The target was adenosylcobinamide kinase from Bacillota.

Target sequence: MILIVGGTFQGKKAFAEKLLNEKREDFTDGTSCAFSDIYHAKVLFHFHEYIRRMLEQEMSVQDLAEQLWMRNPDLVLISNELGYGVVPMDVFDRNYRETTGRVCTEIASEADAVYRVVCGIGTKIK

Starting minibinder sequence: SAYEPTEDEIRQMLRNQGVSEAEFQQLKATNPDRQKLFNLIFSMETPEDLRQAMEAARNFPGLSPAVRAALLRFLEDEARDN

This is the structural model for those sequences.
Amino acid sequence: MILIVGGTFQGKKAFAEKLLNEKREDFTDGTSCAFSDIYHAKVLFHFHEYIRRMLEQEMSVQDLAEQLWMRNPDLVLISNELGYGVVPMDVFDRNYRETTGRVCTEIASEADAVYRVVCGIGTKIK
Amino acid sequence: SAYEPTEDEIRQMLRNQGVSEAEFQQLKATNPDRQKLFNLIFSMETPEDLRQAMEAARNFPGLSPAVRAALLRFLEDEARDN
């Protein structure tokens, strides 16, 4: 698995296209895909929104990282880093932020590569 | 706050948008205030930040047409993708 992270508006999809020689039109949108689509996707962007949708449906994310590397080990994930900006007052949004961070950390521990993207510039941090 | 990109980060961002090394060197030579513009672009987090960066890229004095087009192309792509 490869994990691509960075702030909002930082060019993560364009970086992924160049890294993978894949077109963004073929990427799976984590905001709108079926939950099962992640297990067959080559590239899923908005992974943080995919997690948000799981939490909104009261789905467990505890085994998500393990399920991803068992069932789709070649998956490339694109996610916002949610540690930027104002800390949310809402309990759900705080939990969402913490949960997304924890899941991404678990994925990063087993990933083949992790990239951080700032304005289209990818730095390999693992 | 403000992320302050290095010269190399600015060069690489512009190269990714098709700006030549010659255009980058001309930007350095002719635009001493460019750091303010790139700080805005590299620090974007919210939709308002994106709007401010786009307005700044449109109106920033002394940008060559190639550099201005490259910045607006990047910002417009990010607006559509988010």

Every structure and outcome described here was computed, and none comes from a measurement.

## Step 1: Glu9

Tryptophan in place of the binder's Glu9 made a far poorer predicted binder and was dropped. The glutamate, in helix 1, had rested against the target's Ile121. The mutant could not be placed reliably on the target, so it is only a guess that the large ring did not fit.

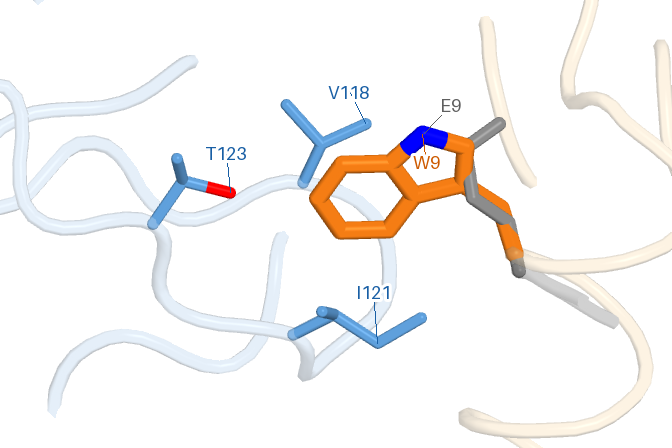
Tryptophan (orange) in place of Glu9 (gray), with the target's Val118, Ile121 and Thr123 in blue. Throughout, dashed lines are the polar contacts of just the one model drawn; some don't hold up in repeat predictions, and the text doesn't count them.

## Step 2: Phe42

Arginine in place of Phe42, in helix 3, was predicted to be harmless but no real gain, so the starting design stayed. Phenylalanine had packed against the target's Val118, Cys119 and Ile121. Arginine gave up Ile121 and added a backbone hydrogen bond with target Gln10. Contacts elsewhere were both made and broken, and may have cancelled out.

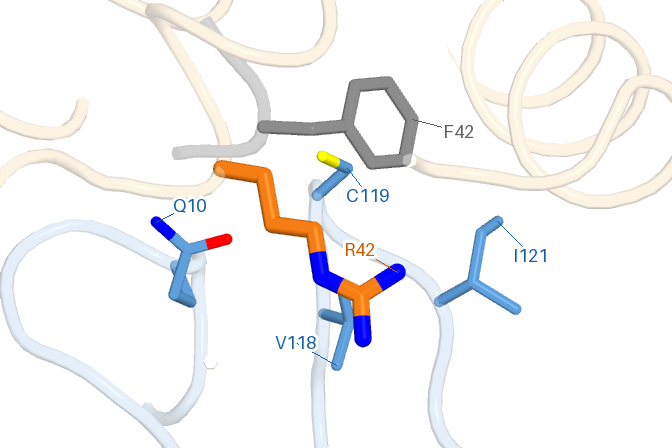
Arginine in place of Phe42, with the target's Gln10, Val118, Cys119 and Ile121.

## Step 3: Phe42 and Phe74

With tryptophan in place of Phe42 and tyrosine in place of Phe74, in helix 5, the design underperformed in silico and was set aside. Both original rings had touched the target's Cys119. Enlarging them may have crowded that spot, but there was no trustworthy model of the complex to confirm it.

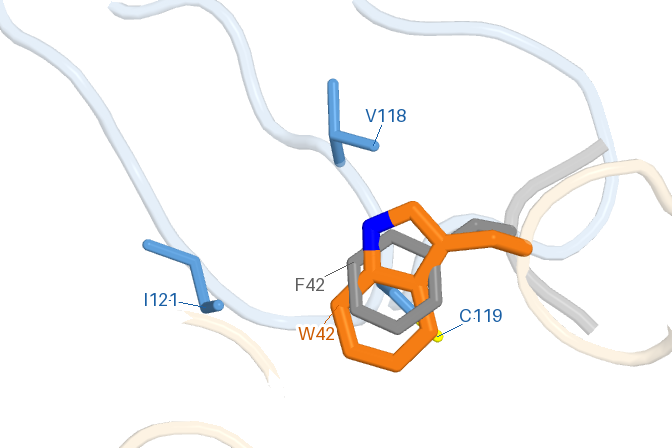
Tryptophan in place of Phe42, with the target's Val118, Cys119 and Ile121.

## Step 4: Phe42

Serine in place of Phe42 strengthened the modelled interaction and was carried forward. Unlike the ring it replaced, serine only grazed the target, at Gln10, Val118 and Cys119. However, the binder's Ile41 gained a backbone hydrogen bond with target Gln10, and its Phe74 now reached target Gln10 and Gly120, although binder Asn16 and Met44 each lost a hydrogen bond. A small side chain here may let its neighbours settle against the target's loops.

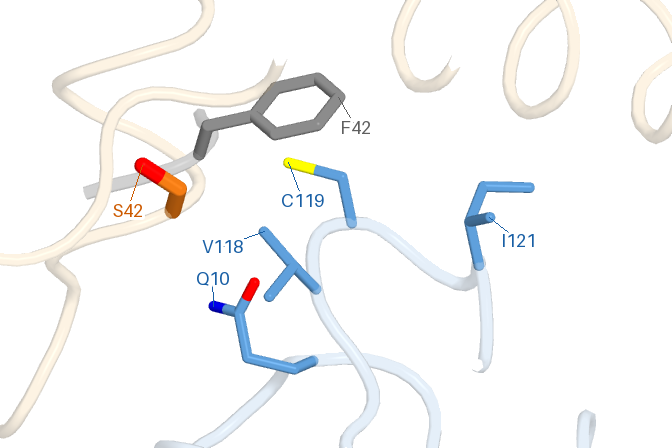
Serine in place of Phe42, with the target's Gln10, Val118, Cys119 and Ile121.

## Step 5: Leu50

Phenylalanine in place of Leu50, in helix 4, was predicted to be harmful, and leucine stayed. Both side chains lay against the target's Phe9, so the contacts do not explain the difference. The rigid ring may simply have fitted the space less well.

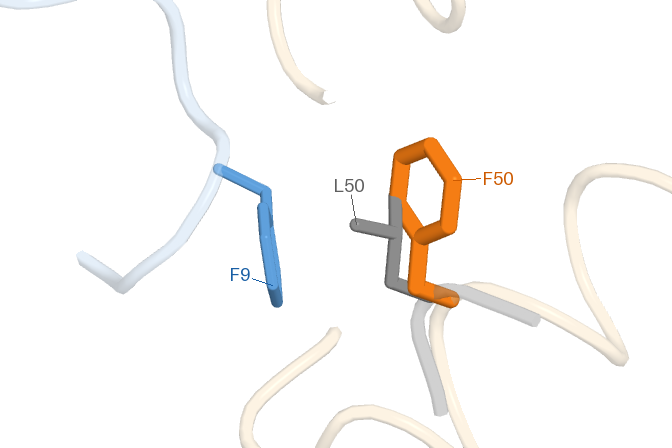
Phenylalanine in place of Leu50, with the target's Phe9.

## Step 6: Ile10 and Pro47

Methionine in place of Ile10, together with glutamate in place of Pro47, outperformed the best design so far in silico, and both were kept. Binder position 10, in helix 1, had no lasting contact with the target before or after, while position 47, in helix 4, only brushed target Phe9 either way. The contacts offer no explanation, and neither mutation can be credited alone.

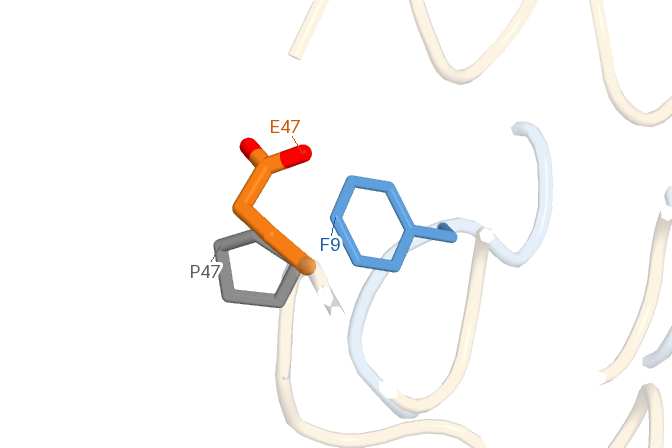
Glutamate in place of Pro47, with the target's Phe9.

## Step 7: Glu9

Glutamine in place of Glu9 gave a better predicted binder, which became the best design so far. Glutamine preserved the packing against the target's Ile121 and added a hydrogen bond to its Thr123, while the binder's Tyr3 shifted from target Val118 to Arg116. Glutamine is about as long as glutamate, but it is neutral and can donate hydrogen bonds, which probably suited this strand.

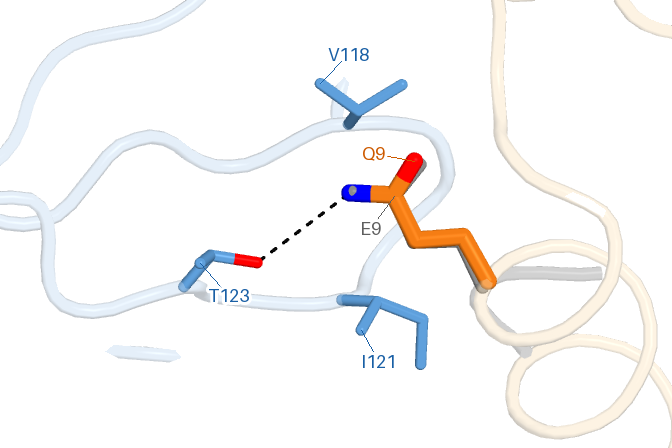
Glutamine in place of Glu9, with the target's Val118, Ile121 and Thr123.

## Step 8: Ala2, Asn16 and Glu45

Proline in place of Ala2, glutamine in place of Asn16 and lysine in place of Glu45 were together predicted to be helpful, and all were adopted. In helix 1, Asn16 had only skimmed the target's Ile121, whereas the longer glutamine packed against it and hydrogen-bonded to target Lys18. In the binder's loops, position 2 still made no steady contact and position 45 still leaned on target Tyr84. Glutamine's reach is the most visible explanation, but it was never tested alone.

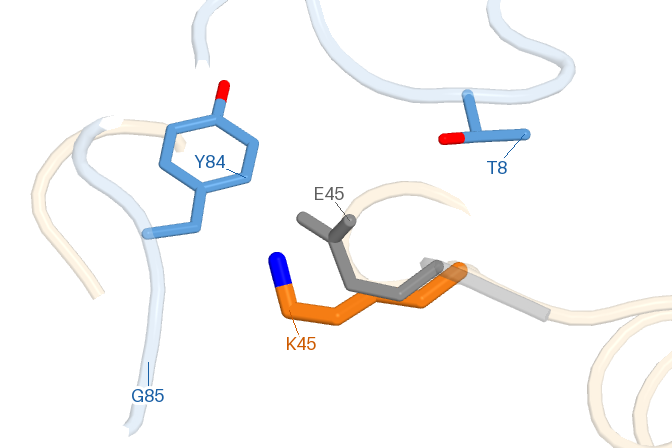
Lysine in place of Glu45, with the target's Thr8, Tyr84 and Gly85.

## Step 9: Lys45, Glu47 and Phe74

With tyrosine in place of Lys45, leucine in place of Glu47 and tyrosine in place of Phe74, the modelled interaction got weaker, and none was kept. Tyr74 formed hydrogen bonds to the target's backbone at Phe9, Gln10 and Gly120. However, binder position 45 left target Tyr84, and binder Gln16 lost its bond to target Lys18, while position 47 remained at the fringe. These losses may have outweighed the new bonds.

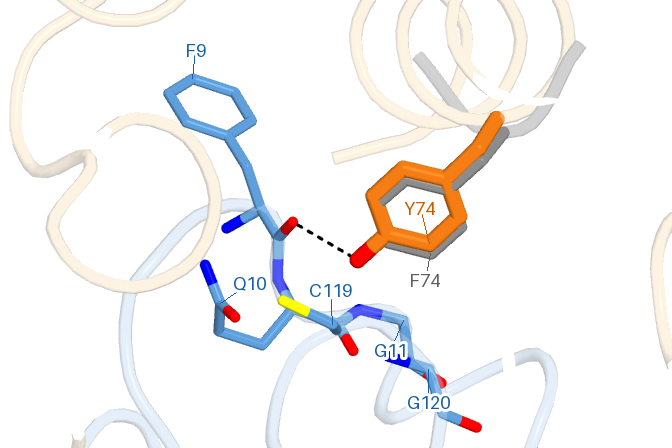
Tyrosine in place of Phe74, with the target's Phe9, Gln10, Gly11, Cys119 and Gly120.

## Step 10: Met44

Valine in place of Met44, in a binder loop, underperformed in silico and was discarded. Valine still met the target's Phe9, but packing was lost between binder Pro5 and target Cys119, and between binder Asp81 and target Lys13. The shorter, branched side chain may have changed how the whole binder sat.

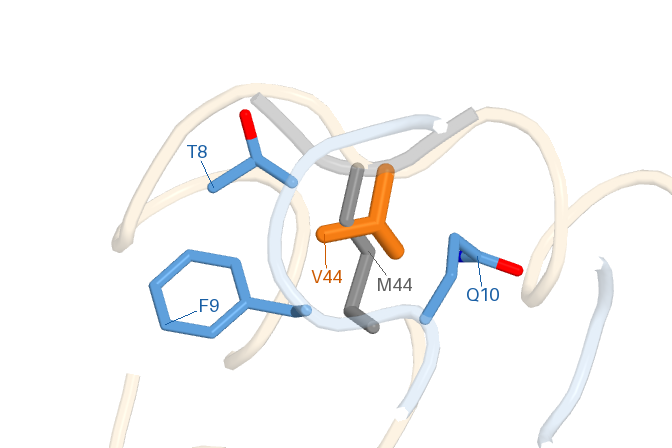
Valine in place of Met44, with the target's Thr8, Phe9 and Gln10.

## Step 11: Ser42, Phe74 and Glu78

Tyrosine in place of Ser42, leucine in place of Phe74 and aspartate in place of Glu78 produced a far poorer predicted binder, which was rejected. No dependable binding arrangement emerged. Previously, Phe74 had nestled against the target's Gln10, Cys119 and Gly120, while Glu78, also in helix 5, had touched target Phe9 and hydrogen-bonded to the backbone of target Gly11. Shrinking either residue, or restoring bulk at position 42, could have been responsible.

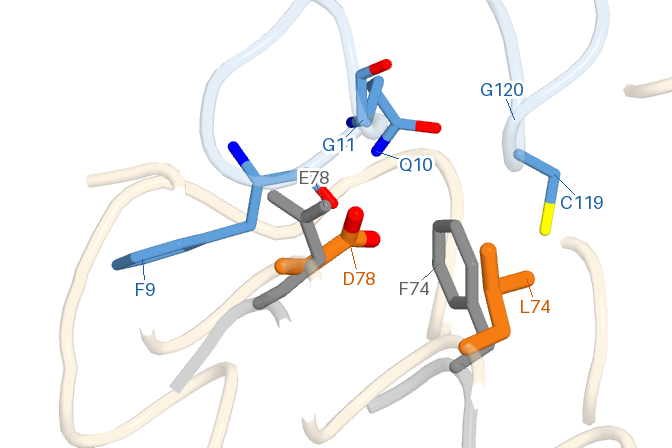
Aspartate in place of Glu78 and leucine in place of Phe74, with the target's Phe9, Gln10, Gly11, Cys119 and Gly120.

## Step 12: Met13

Isoleucine in place of Met13 was predicted to be very harmful, so methionine remained. From helix 1, it had reached the target's Cys119 and Ile121. The mutant's position on the target was too uncertain to read contacts from. Both residues are hydrophobic, which suggests that methionine's length and flexibility mattered.

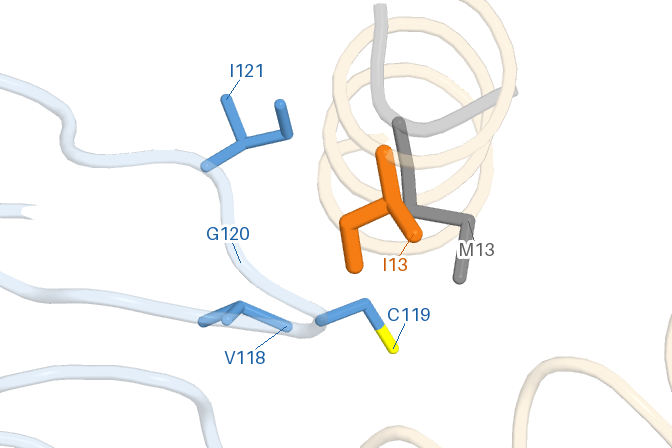
Isoleucine in place of Met13, laid onto the earlier design's pose, with the target's Val118, Cys119, Gly120 and Ile121.

## Step 13: Phe74 and Glu78

Isoleucine in place of Phe74 and leucine in place of Glu78 made the modelled interaction much weaker and were not retained. Isoleucine held none of the ring's contacts with the target's Gln10, Cys119 and Gly120. Leucine lay against target Phe9, Gln10 and Cys119, but its side chain could not hydrogen-bond to target Gly11. Despite some gains elsewhere, the binder's Tyr3, Pro5 and Gln9 lost contacts, suggesting that the binder had shifted.

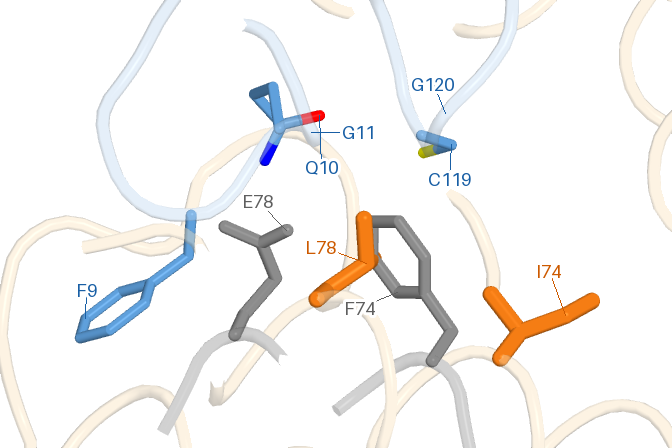
Leucine in place of Glu78 and isoleucine in place of Phe74, with the target's Phe9, Gln10, Gly11, Cys119 and Gly120.

## Step 14: Gln16 and Met44

Serine in place of both Gln16 and Met44 underperformed in silico, leaving the best design so far unchanged. Ser16 no longer reached the target's Lys18 or Ile121, and Ser44 traded packing against target Phe9 for a glancing touch there and at target Thr8. Either serine, or both, may have been too short.

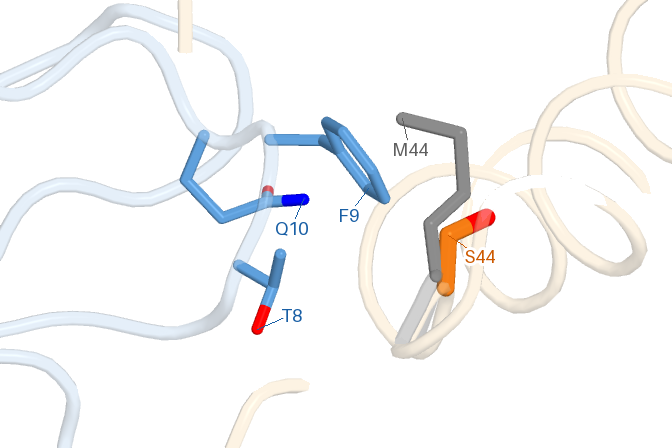
Serine in place of Met44, with the target's Thr8, Phe9 and Gln10.

## Step 15: Gln9, Phe74 and Glu78

Serine in place of Gln9, histidine in place of Phe74 and leucine in place of Glu78 were jointly predicted to be very harmful and were dropped. Ser9 lost the hydrogen bond to target Thr123, and Leu78 lost the one to target Gly11. His74 bonded to the backbone of target Cys119 but lacked phenylalanine's packing, and binder Gln16 came away from target Lys18 and Ile121. Any of these losses could have contributed.

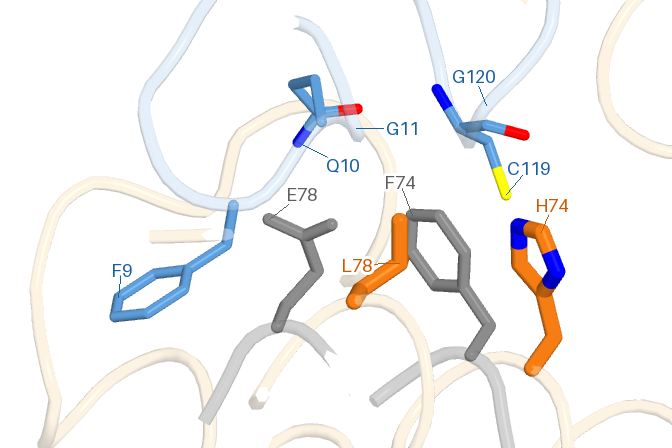
Leucine in place of Glu78 and histidine in place of Phe74, with the target's Phe9, Gln10, Gly11, Cys119 and Gly120.

## Step 16: Gln12 and Met13

Tryptophan in place of Gln12 and tyrosine in place of Met13 gave a much poorer predicted binder, and neither was kept. Trp12 lost glutamine's contact with the target's Ile121, while Tyr13 held on to Ile121 but lost target Cys119. Other contacts rearranged, with binder Pro5 and Met10 meeting target Ile121 as binder Gln9 left it. The bulky rings may have pushed helix 1 out of position.

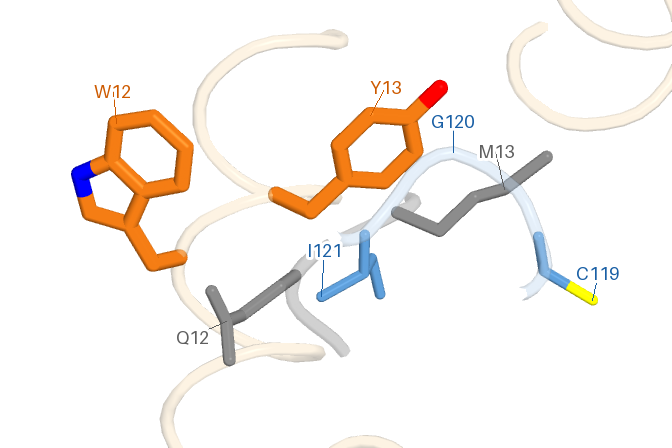
Tyrosine in place of Met13 and tryptophan in place of Gln12, with the target's Cys119, Gly120 and Ile121.

## The resulting design

The best design overall came from step 8 and carried Pro2, Gln9, Met10, Gln16, Ser42, Lys45 and Glu47. It was a far better predicted binder than the start, with a confidently modelled interface.

Final sequence: SPYEPTEDQMRQMLRQQGVSEAEFQQLKATNPDRQKLFNLISSMKTEEDLRQAMEAARNFPGLSPAVRAALLRFLEDEARDN

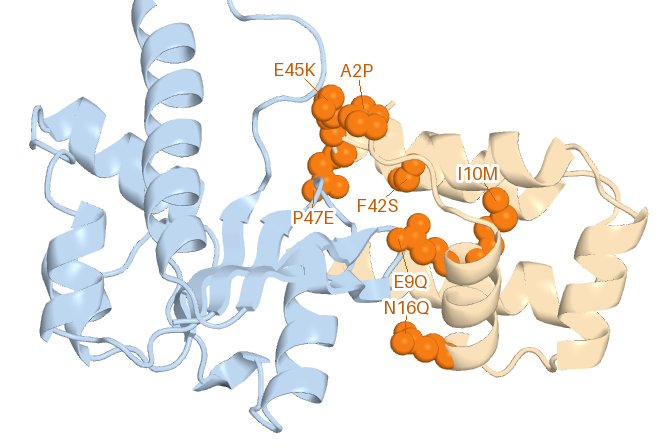
The final complex, with the target in pale blue, the binder in pale orange and the side chains that differ from the start as orange spheres.

## What this target wants

Around the target's Cys119 and Ile121, the predictions favored long, flexible side chains on binder helix 1. Methionine at 13 and glutamine at 12 supplied packing, while glutamines at 9 and 16 also hydrogen-bonded to target Thr123 and Lys18. Binder position 42 did best with a small serine.

At the target loop holding Phe9, Gln10 and Gly11, they favored the binder's hydrophobic Met44 and Leu50, a glutamate at 78 to bond to the backbone, and a phenylalanine at 74 to bridge across to target Cys119 and Gly120. Binder Tyr3 and Lys45 met target Tyr84, and binder Asp81 formed salt bridges with target Lys13 and Arg24, though positions 3 and 81 were never varied.

The predictions argued against tryptophan at binder position 9, isoleucine at 13, valine at 44 and phenylalanine at 50. Less directly, because the mutations came in groups, they also argued against large rings at 12, 13 and 42, serine at 16 and 44, and replacing Phe74 or Glu78.